Researcher: The target is a periplasmic or secreted lipoprotein, possibly one domain of it: MSHKLPVVSGEEMVKYLARHGFVPQRQTSSHVVVQKGWRVFSVPLHRELKRGTLNGILKQAGIDGEEFRRTFR

The starting antibody Fv, numbered sequentially along each chain, is: VH: EVQLQQSGPELVKPGASVKISCKASGYTFTDHVMNWVKQSHGKSLEWIGDIRLSIDLISYNQKFKARATLTVDKSSSTAYMELRSLTSEDSAVYYCVKGRRDDDGTIIMDVWGTGTTVTVSS VL: DIVMTQSPASLAVSLGQRATISCRASKSLIKDGVPQLHWYQQKPGQPPKLLIYLASKLHSGVPVRFSGSGSGTDFTLNIHPVEEEDVATYYCQHSGDEVITFGSGTKLEIK

Predicted structure:
Amino acid sequence: MSHKLPVVSGEEMVKYLARHGFVPQRQTSSHVVVQKGWRVFSVPLHRELKRGTLNGILKQAGIDGEEFRRTFR
Amino acid sequence: EVQLQQSGPELVKPGASVKISCKASGYTFTDHVMNWVKQSHGKSLEWIGDIRLSIDLISYNQKFKARATLTVDKSSSTAYMELRSLTSEDSAVYYCVKGRRDDDGTIIMDVWGTGTTVTVSS
Amino acid sequence: DIVMTQSPASLAVSLGQRATISCRASKSLIKDGVPQLHWYQQKPGQPPKLLIYLASKLHSGVPVRFSGSGSGTDFTLNIHPVEEEDVATYYCQHSGDEVITFGSGTKLEIK
Repeated sequence: MSHKLPVVSGEEMVKYLARHGFVPQRQTSSHVVVQKGWRVFSVPLHRELKRGTLNGILKQAGIDGEEFRRTFR
Repeated sequence: EVQLQQSGPELVKPGASVKISCKASGYTFTDHVMNWVKQSHGKSLEWIGDIRLSIDLISYNQKFKARATLTVDKSSSTAYMELRSLTSEDSAVYYCVKGRRDDDGTIIMDVWGTGTTVTVSS
Repeated sequence: DIVMTQSPASLAVSLGQRATISCRASKSLIKDGVPQLHWYQQKPGQPPKLLIYLASKLHSGVPVRFSGSGSGTDFTLNIHPVEEEDVATYYCQHSGDEVITFGSGTKLEIK
């Protein structure tokens, strides 16, 4: 049933990443670059992140999908 | 109805600073973006910067970054733009502009404030 | 910065006819298949008002006689039929880069 990743907007994802130490560095209208140490990547600010995009972001952040489901709120 | 009410006209001397206010109503202030735009007398528009309130991120056009400061007071739904070290080239109308985010993440400047005329005179 | 070249600088159109305004960007404004180009109307003494966003989408309350089209670097605003109330200056604006820039404007007059 609900073992999938939650439906998340790009802005919610940036807020989540900020709680995990990723600092917004610069942006365009539609994207934000975040950084924590050597990890630097872009987050699209879509109203709803596609699952592949969300999985890609979690991989780049070093955050396990199960951890994400547990801690996203 | 979304409204952005700006502070009144400013007459200032070169070298001074000005701080313009923009009171927002009719929407959830902290869910959106506030832009600032300069319009020199009948000339092109210049983007100064924005505050993306939902993620607390401030961005500046490099042209203005050394002299401009964008702030907000979330409790009063008011945005501010301060511009320092004024010269005659800063005489313009300044607008605050609400930005909404489209589905693809693009910020759409959908509502413009009433405008604040700044005149810098010797 | 992306340079926005807008033409013509002014044009005069008879009531009921078509006005065509061009905006050209110094590089492609397509991001993930989405055109990052917007149009504004500014009547004398008033703030700009949004007309069209994302090249072709009509903002709420804007009459259907306004339409936008374009691809990559070349974009067009059309007004058909032109009405008396359309006397204004029209600006394009991109959202395809970190720094936002506007076109220089096109002043529409009734002849």

Modeller: All structures and binding outcomes here are computed, not measured.

Researcher: How is heavy-chain Leu53Ile + Leu57Phe + Thr106Val expected to bind relative to the start?

Modeller: Likely worse, so the start remains the working design. Phe57 keeps leucine's contacts with target Pro24 and Gln27 and adds Gln25 and Arg26, but loses Val32, perhaps fitting less snugly. The other edited positions make little or no contact either way.

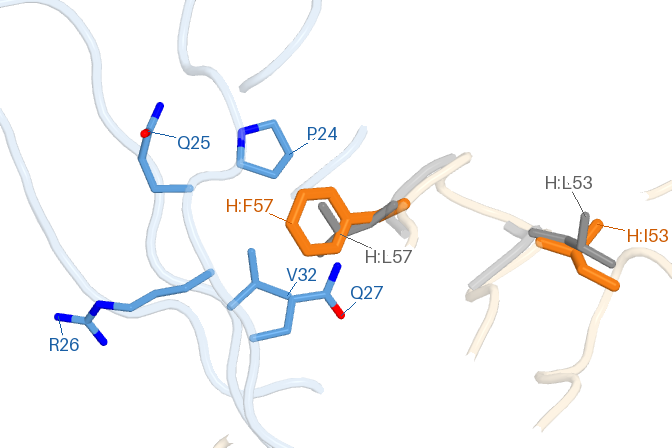
Heavy-chain Leu57Phe + Leu53Ile with target Pro24 to Gln27 and Val32; old side chains are gray, new ones orange and target residues blue. Dashes in these pictures mark polar contacts in a single prediction; a bond that most other predictions lack is treated as absent in the text.

Researcher: True or false: heavy-chain Ile107Thr weakens predicted binding.

Modeller: False; it is predicted to bind better and becomes the working design. Isoleucine rests against target Ser29 and hydrogen-bonds to it through its backbone, whereas threonine only grazes it. However, heavy-chain Arg52 gains a salt bridge to target Glu11 and contact with Leu45, so the benefit may be indirect.

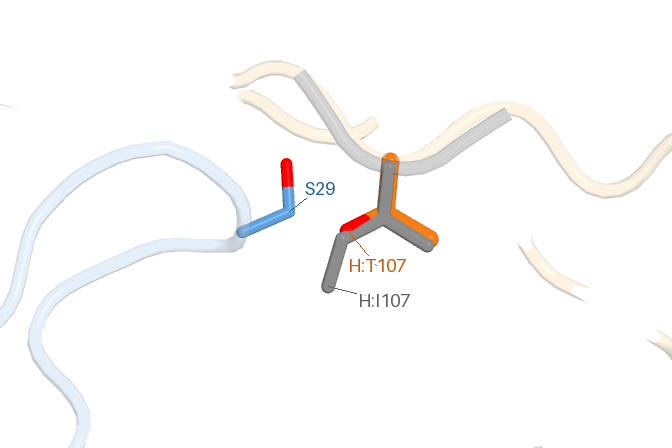
Heavy-chain Ile107Thr with target Ser29.

Researcher: Is light-chain Gln36Glu + Glu98Ala tighter or looser than the working design?

Modeller: Tighter, as modelled, and both edits carry forward. Gln36 hardly reaches target Ser29, while Glu36 hydrogen-bonds to Ser29 and Ser30, whose hydroxyls suit a carboxylate. Ala98 retains the backbone bonds to target Arg26 and Gln27, which need no long side chain. Neither edit earns the credit alone.

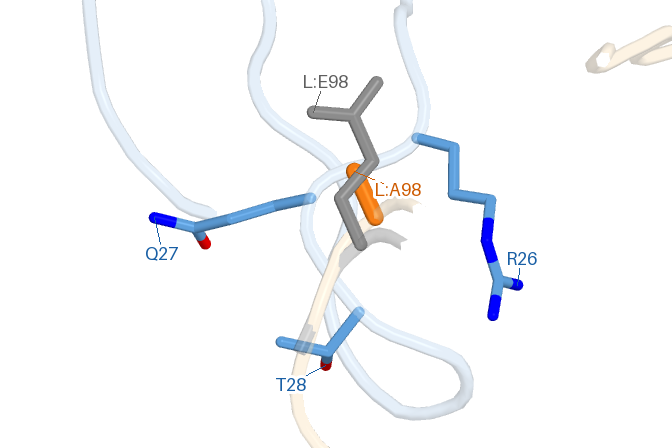
Light-chain Glu98Ala with target Arg26, Gln27 and Thr28.

Researcher: What is expected from heavy-chain Asp103Gly + Gly105Arg + light-chain Ile100Lys?

Modeller: Probably diminished binding, so the working design stands. Gly103 loses aspartate's salt bridge and backbone bond to target Arg47. Arg105 leans on target Ser30, and Lys100 gives up a faint contact with target Arg26. Added positive charge may suit this arginine-bearing surface poorly.

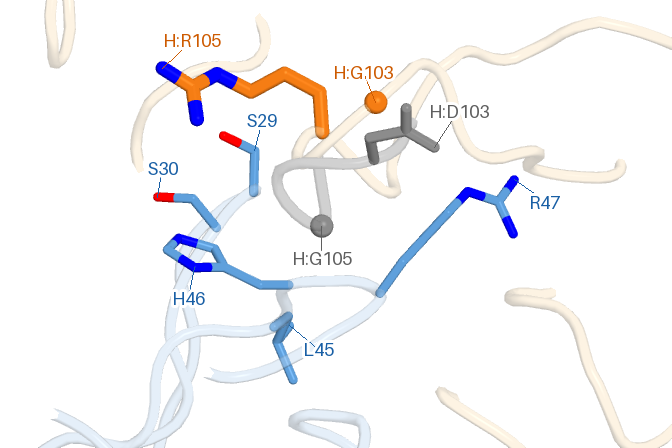
Heavy-chain Gly105Arg + Asp103Gly with target Ser29, Ser30 and Leu45 to Arg47.

Researcher: Give the expected outcome of heavy-chain Arg52Ser + Gly105Gln.

Modeller: Binding is likely much impaired, and neither edit stays. Arg52, in CDR-H2, links target Glu11, Leu45 and the Ser29 backbone; serine, presumably too short, holds none of them. Gln105, like glycine, only skims the target.

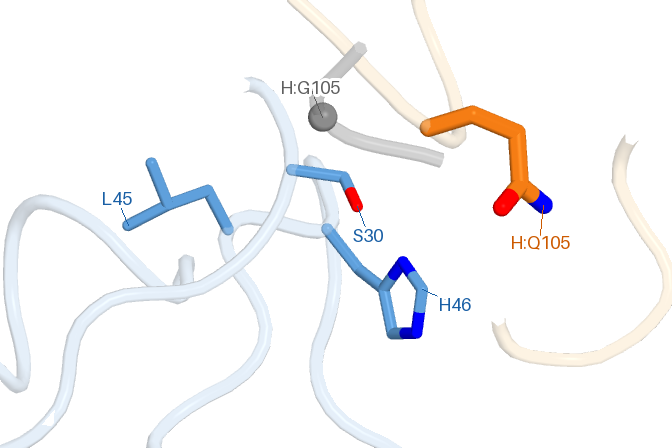
Heavy-chain Gly105Gln with target Ser30, Leu45 and His46.

Researcher: True or false: heavy-chain Leu57Asn + Arg101Gln + light-chain Ile100Leu lowers predicted affinity.

Modeller: True, predicted affinity falls sharply, so they are dropped. Gln101 has only a hydrogen bond to target Glu11 where arginine has a salt bridge, and it releases the Leu45 backbone. Asn57 trades packing against target Pro24 and Gln25 for a bond to Pro24's backbone. Either loss could matter; Leu100 stays marginal.

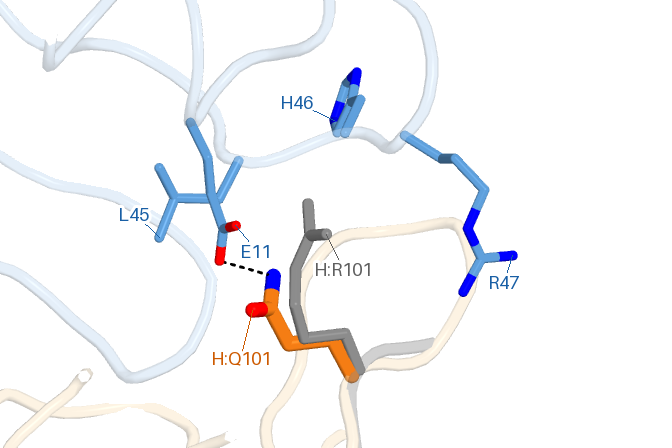
Heavy-chain Arg101Gln with target Glu11 and Leu45 to Arg47.

Researcher: Does light-chain Glu36Lys make a tighter or a looser binder?

Modeller: Looser, by prediction, so glutamate stays. Lysine bonds to target Ser30 but no longer to Ser29, which also loses its bonds to the backbones of heavy-chain Thr107 and light-chain Ser95. An acceptor here seems to organize the surrounding network.

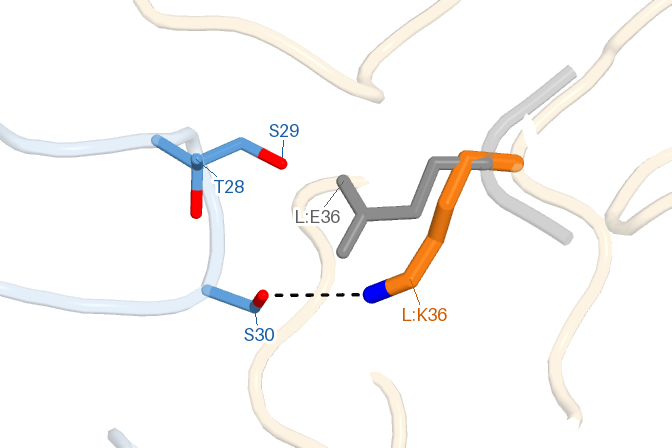
Light-chain Glu36Lys with target Thr28, Ser29 and Ser30.

Researcher: What is the expected outcome of heavy-chain Arg52Lys + Thr106Asp?

Modeller: Probably greatly diminished binding; both are discarded. Lys52 still reaches target Leu45 and the Ser29 backbone, but loses the Glu11 salt bridge and sits near the positive Arg26. Charge alone may not replace arginine's broad, branched tip. Asp106 remains peripheral, though it could contribute.

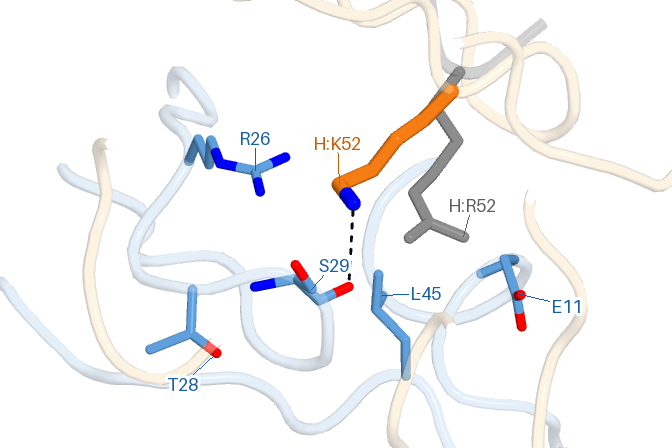
Heavy-chain Arg52Lys with target Glu11, Arg26, Ser29 and Leu45.

Researcher: How should heavy-chain Ser59Tyr + light-chain Glu36His + Asp97Leu compare with the working design?

Modeller: Binding is likely impaired, so nothing carries forward. His36 lacks glutamate's hydrogen bonds to target Ser29 and Ser30, a plausible cause. Tyr59 lies against target Arg26 as serine does, and light-chain position 97 makes only glancing contact either way.

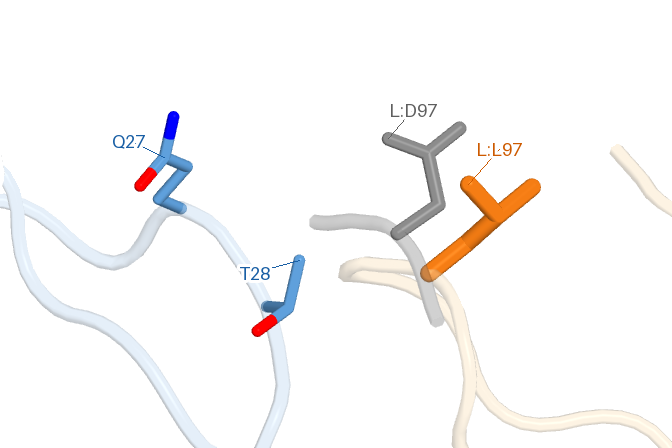
Light-chain Asp97Leu with target Gln27 and Thr28.

Researcher: True or false: heavy-chain Leu53Ile + Arg101His + Asp102Glu is expected to bind less well.

Modeller: False; it is expected to bind better and becomes the working design. His101, in CDR-H3, exchanges the salt bridge to target Glu11 for a hydrogen bond and nestles against Leu45 and Arg47. Removing arginine's positive charge beside target Arg47 may help, though this step doesn't isolate that. Ile53 makes no lasting contact, and Glu102 stays at the fringe.

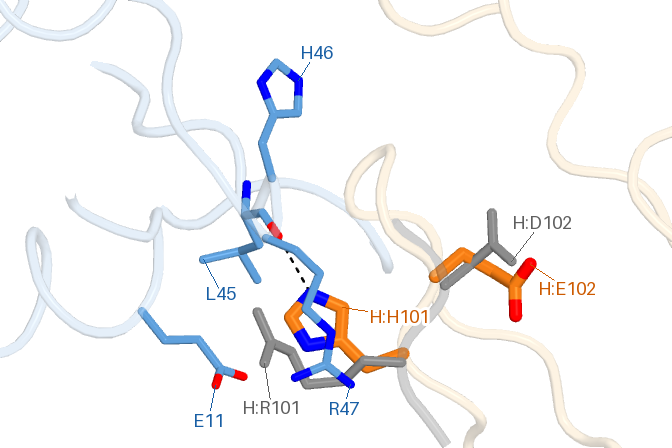
Heavy-chain Arg101His + Asp102Glu with target Glu11 and Leu45 to Arg47.

Researcher: Is the light-chain Ser95Gln variant tighter or looser?

Modeller: Looser in the prediction, so serine stays. Glutamine touches and hydrogen-bonds to target Ser29, but serine's backbone-to-backbone bond there disappears, as do heavy-chain Thr107's bonds to that residue. The longer side chain may disturb a close fit.

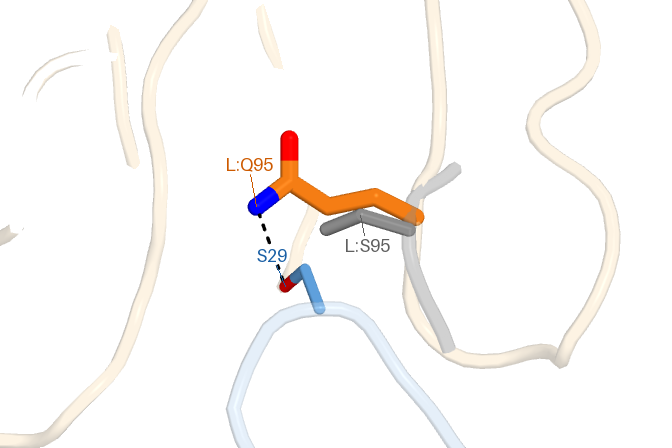
Light-chain Ser95Gln with target Ser29.

Researcher: What should follow from heavy-chain Asp50Leu + Ile55Asn + light-chain Ser95Asn?

Modeller: Probably far weaker binding, and the edits are dropped. The variant has no reliable placement, so its contacts are unknown. Leucine cannot reproduce Asp50's salt bridge to target Arg26, and polar asparagine may poorly replace Ile55 against target helix residues Glu11, Val14 and Lys15.

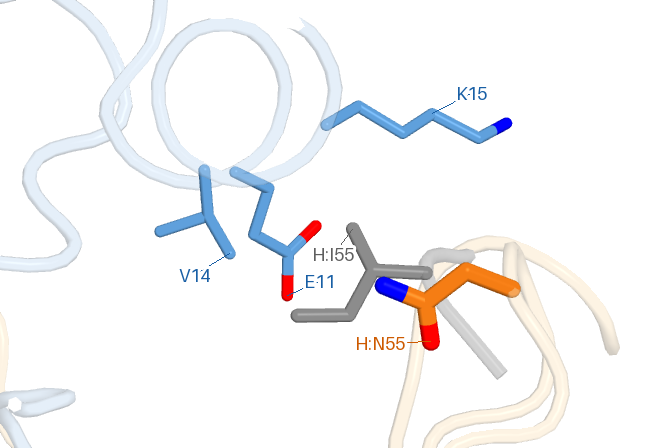
Heavy-chain Ile55Asn, laid onto the earlier design's pose, with target Glu11, Val14 and Lys15.

Researcher: Give the expectation for heavy-chain Asp50Tyr + Arg52Gly.

Modeller: Binding is likely severely impaired; the working design stands. No trustworthy bound arrangement emerges. The edits remove the charged partners of target Arg26 and Glu11, respectively, which could account for that.

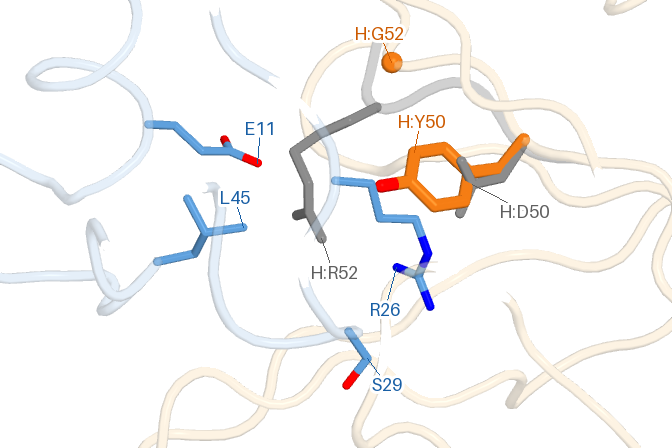
Heavy-chain Asp50Tyr + Arg52Gly, laid onto the earlier design's pose, with target Glu11, Arg26, Ser29 and Leu45.

Researcher: True or false: heavy-chain Gly105Asp reduces modelled binding.

Modeller: True, modelled binding is far weaker, so glycine stays. Glycine brushes target Ser29, Ser30, Leu45 and His46; aspartate brushes only Ser30, and heavy-chain His101 loses its hold on target Glu11. Position 105's own contacts explain little, but the loop may need glycine's small size or flexibility.

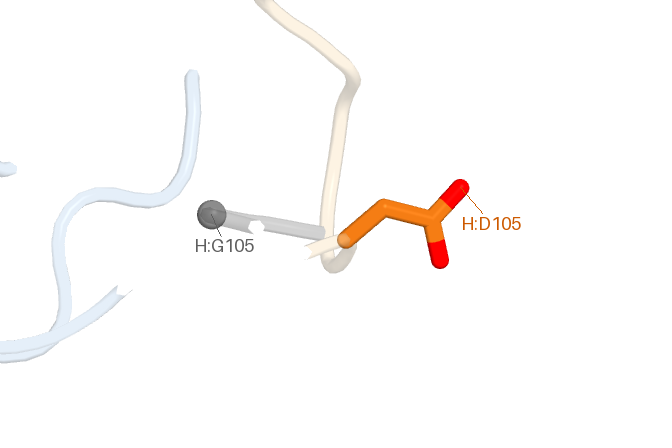
Heavy-chain Gly105Asp, with the old binder laid onto the new pose and no target residue close enough to draw.

Researcher: Is heavy-chain Arg52His + Leu57Arg tighter or looser?

Modeller: Much looser, as computed, and neither is kept. His52 hydrogen-bonds to target Glu11 but lacks the salt bridge and the Ser29 and Leu45 contacts. Arg57 preserves leucine's contacts while crowding target Arg26, where like charges may repel.

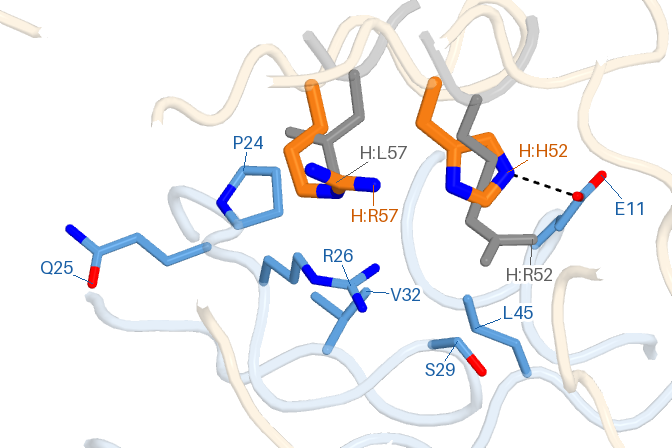
Heavy-chain Leu57Arg + Arg52His with target Glu11, Pro24 to Arg26, Ser29 and Leu45.

Researcher: What is expected of heavy-chain Gly105Tyr + light-chain Asp97Leu + Ala98Pro?

Modeller: Probably much diminished binding, so all are set aside. The pose is too uncertain to assign contacts. In the working design, both light-chain residues bond through their backbones to target Arg26, and Ala98 also to target Gln27. Proline lacks a backbone hydrogen donor and could disrupt this pairing, while tyrosine may crowd CDR-H3.

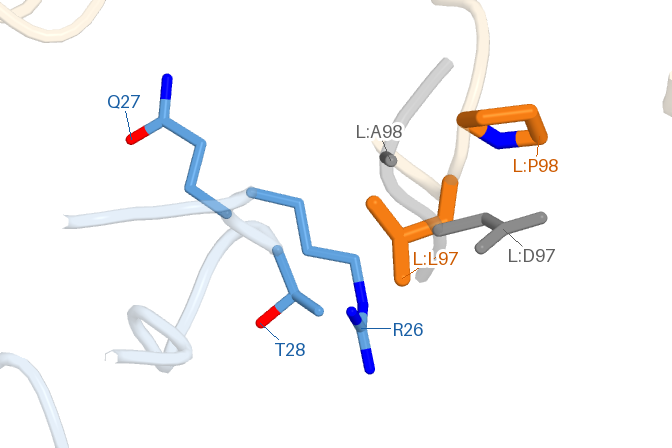
Light-chain Asp97Leu + Ala98Pro with target Arg26, Gln27 and Thr28.

Researcher: How should heavy-chain Asp103Lys + Thr107His + light-chain Ser95Asn compare with the working design?

Modeller: Binding is likely far worse, and none is retained. Lys103 keeps the backbone bond to target Arg47 but stops resting against it, possibly through repulsion. His107 touches target Ser29 without threonine's hydrogen bonds, and Asn95's added contacts there apparently don't compensate.

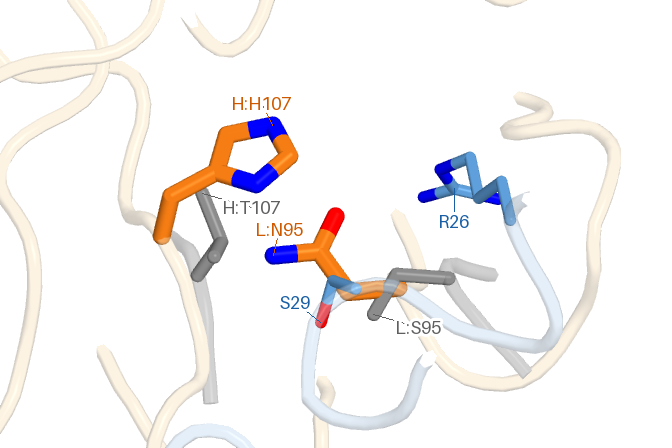
Light-chain Ser95Asn + heavy-chain Thr107His with target Arg26 and Ser29.

Researcher: Which design is best overall?

Modeller: The one carrying heavy-chain Leu53Ile + Arg101His + Asp102Glu + Ile107Thr and light-chain Gln36Glu + Glu98Ala. It is predicted to bind far better than the start, with a confidently modelled interface. Its sequence is: VH: EVQLQQSGPELVKPGASVKISCKASGYTFTDHVMNWVKQSHGKSLEWIGDIRISIDLISYNQKFKARATLTVDKSSSTAYMELRSLTSEDSAVYYCVKGRHEDDGTTIMDVWGTGTTVTVSS VL: DIVMTQSPASLAVSLGQRATISCRASKSLIKDGVPELHWYQQKPGQPPKLLIYLASKLHSGVPVRFSGSGSGTDFTLNIHPVEEEDVATYYCQHSGDAVITFGSGTKLEIK

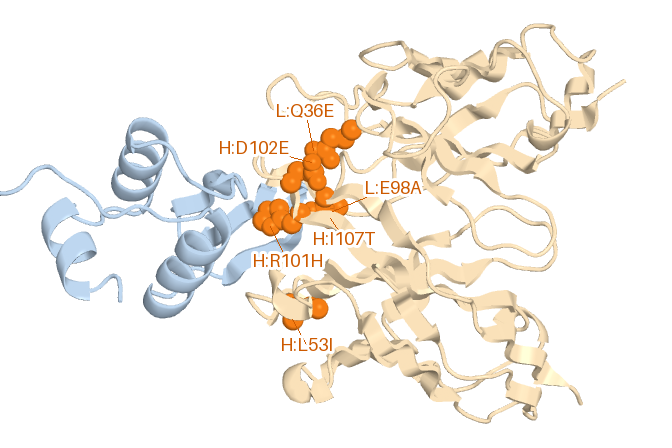
The final complex, with the target pale blue, the binder pale orange and side chains differing from the start as orange spheres.

Researcher: What does this target want from a binder?

Modeller: On the heavy chain, the predictions favor precisely placed charges: Arg52 for target Glu11 and Asp50 for target Arg26. They favor aliphatic Ile55 against the target helix, Leu57 against target Pro24, and His101's polar ring among target Glu11, Leu45 and Arg47.

Around target Ser29 and Ser30, they favor hydrogen bonding through an acidic light-chain Glu36, a small light-chain Ser95 and a compact, polar heavy-chain Thr107. Backbone bonds complete the interface, from light-chain positions 97 and 98 to the target's Arg26 and Gln27 stretch, and from heavy-chain Asp103 to target Arg47.

They disfavor added positive charge beside the target's arginines, replacing heavy-chain Arg52 or light-chain Glu36, and enlarging heavy-chain Gly105 or light-chain Ser95. Only heavy-chain positions 105 and 107 and light-chain positions 36 and 95 are ever edited alone, so the other preferences are less certain.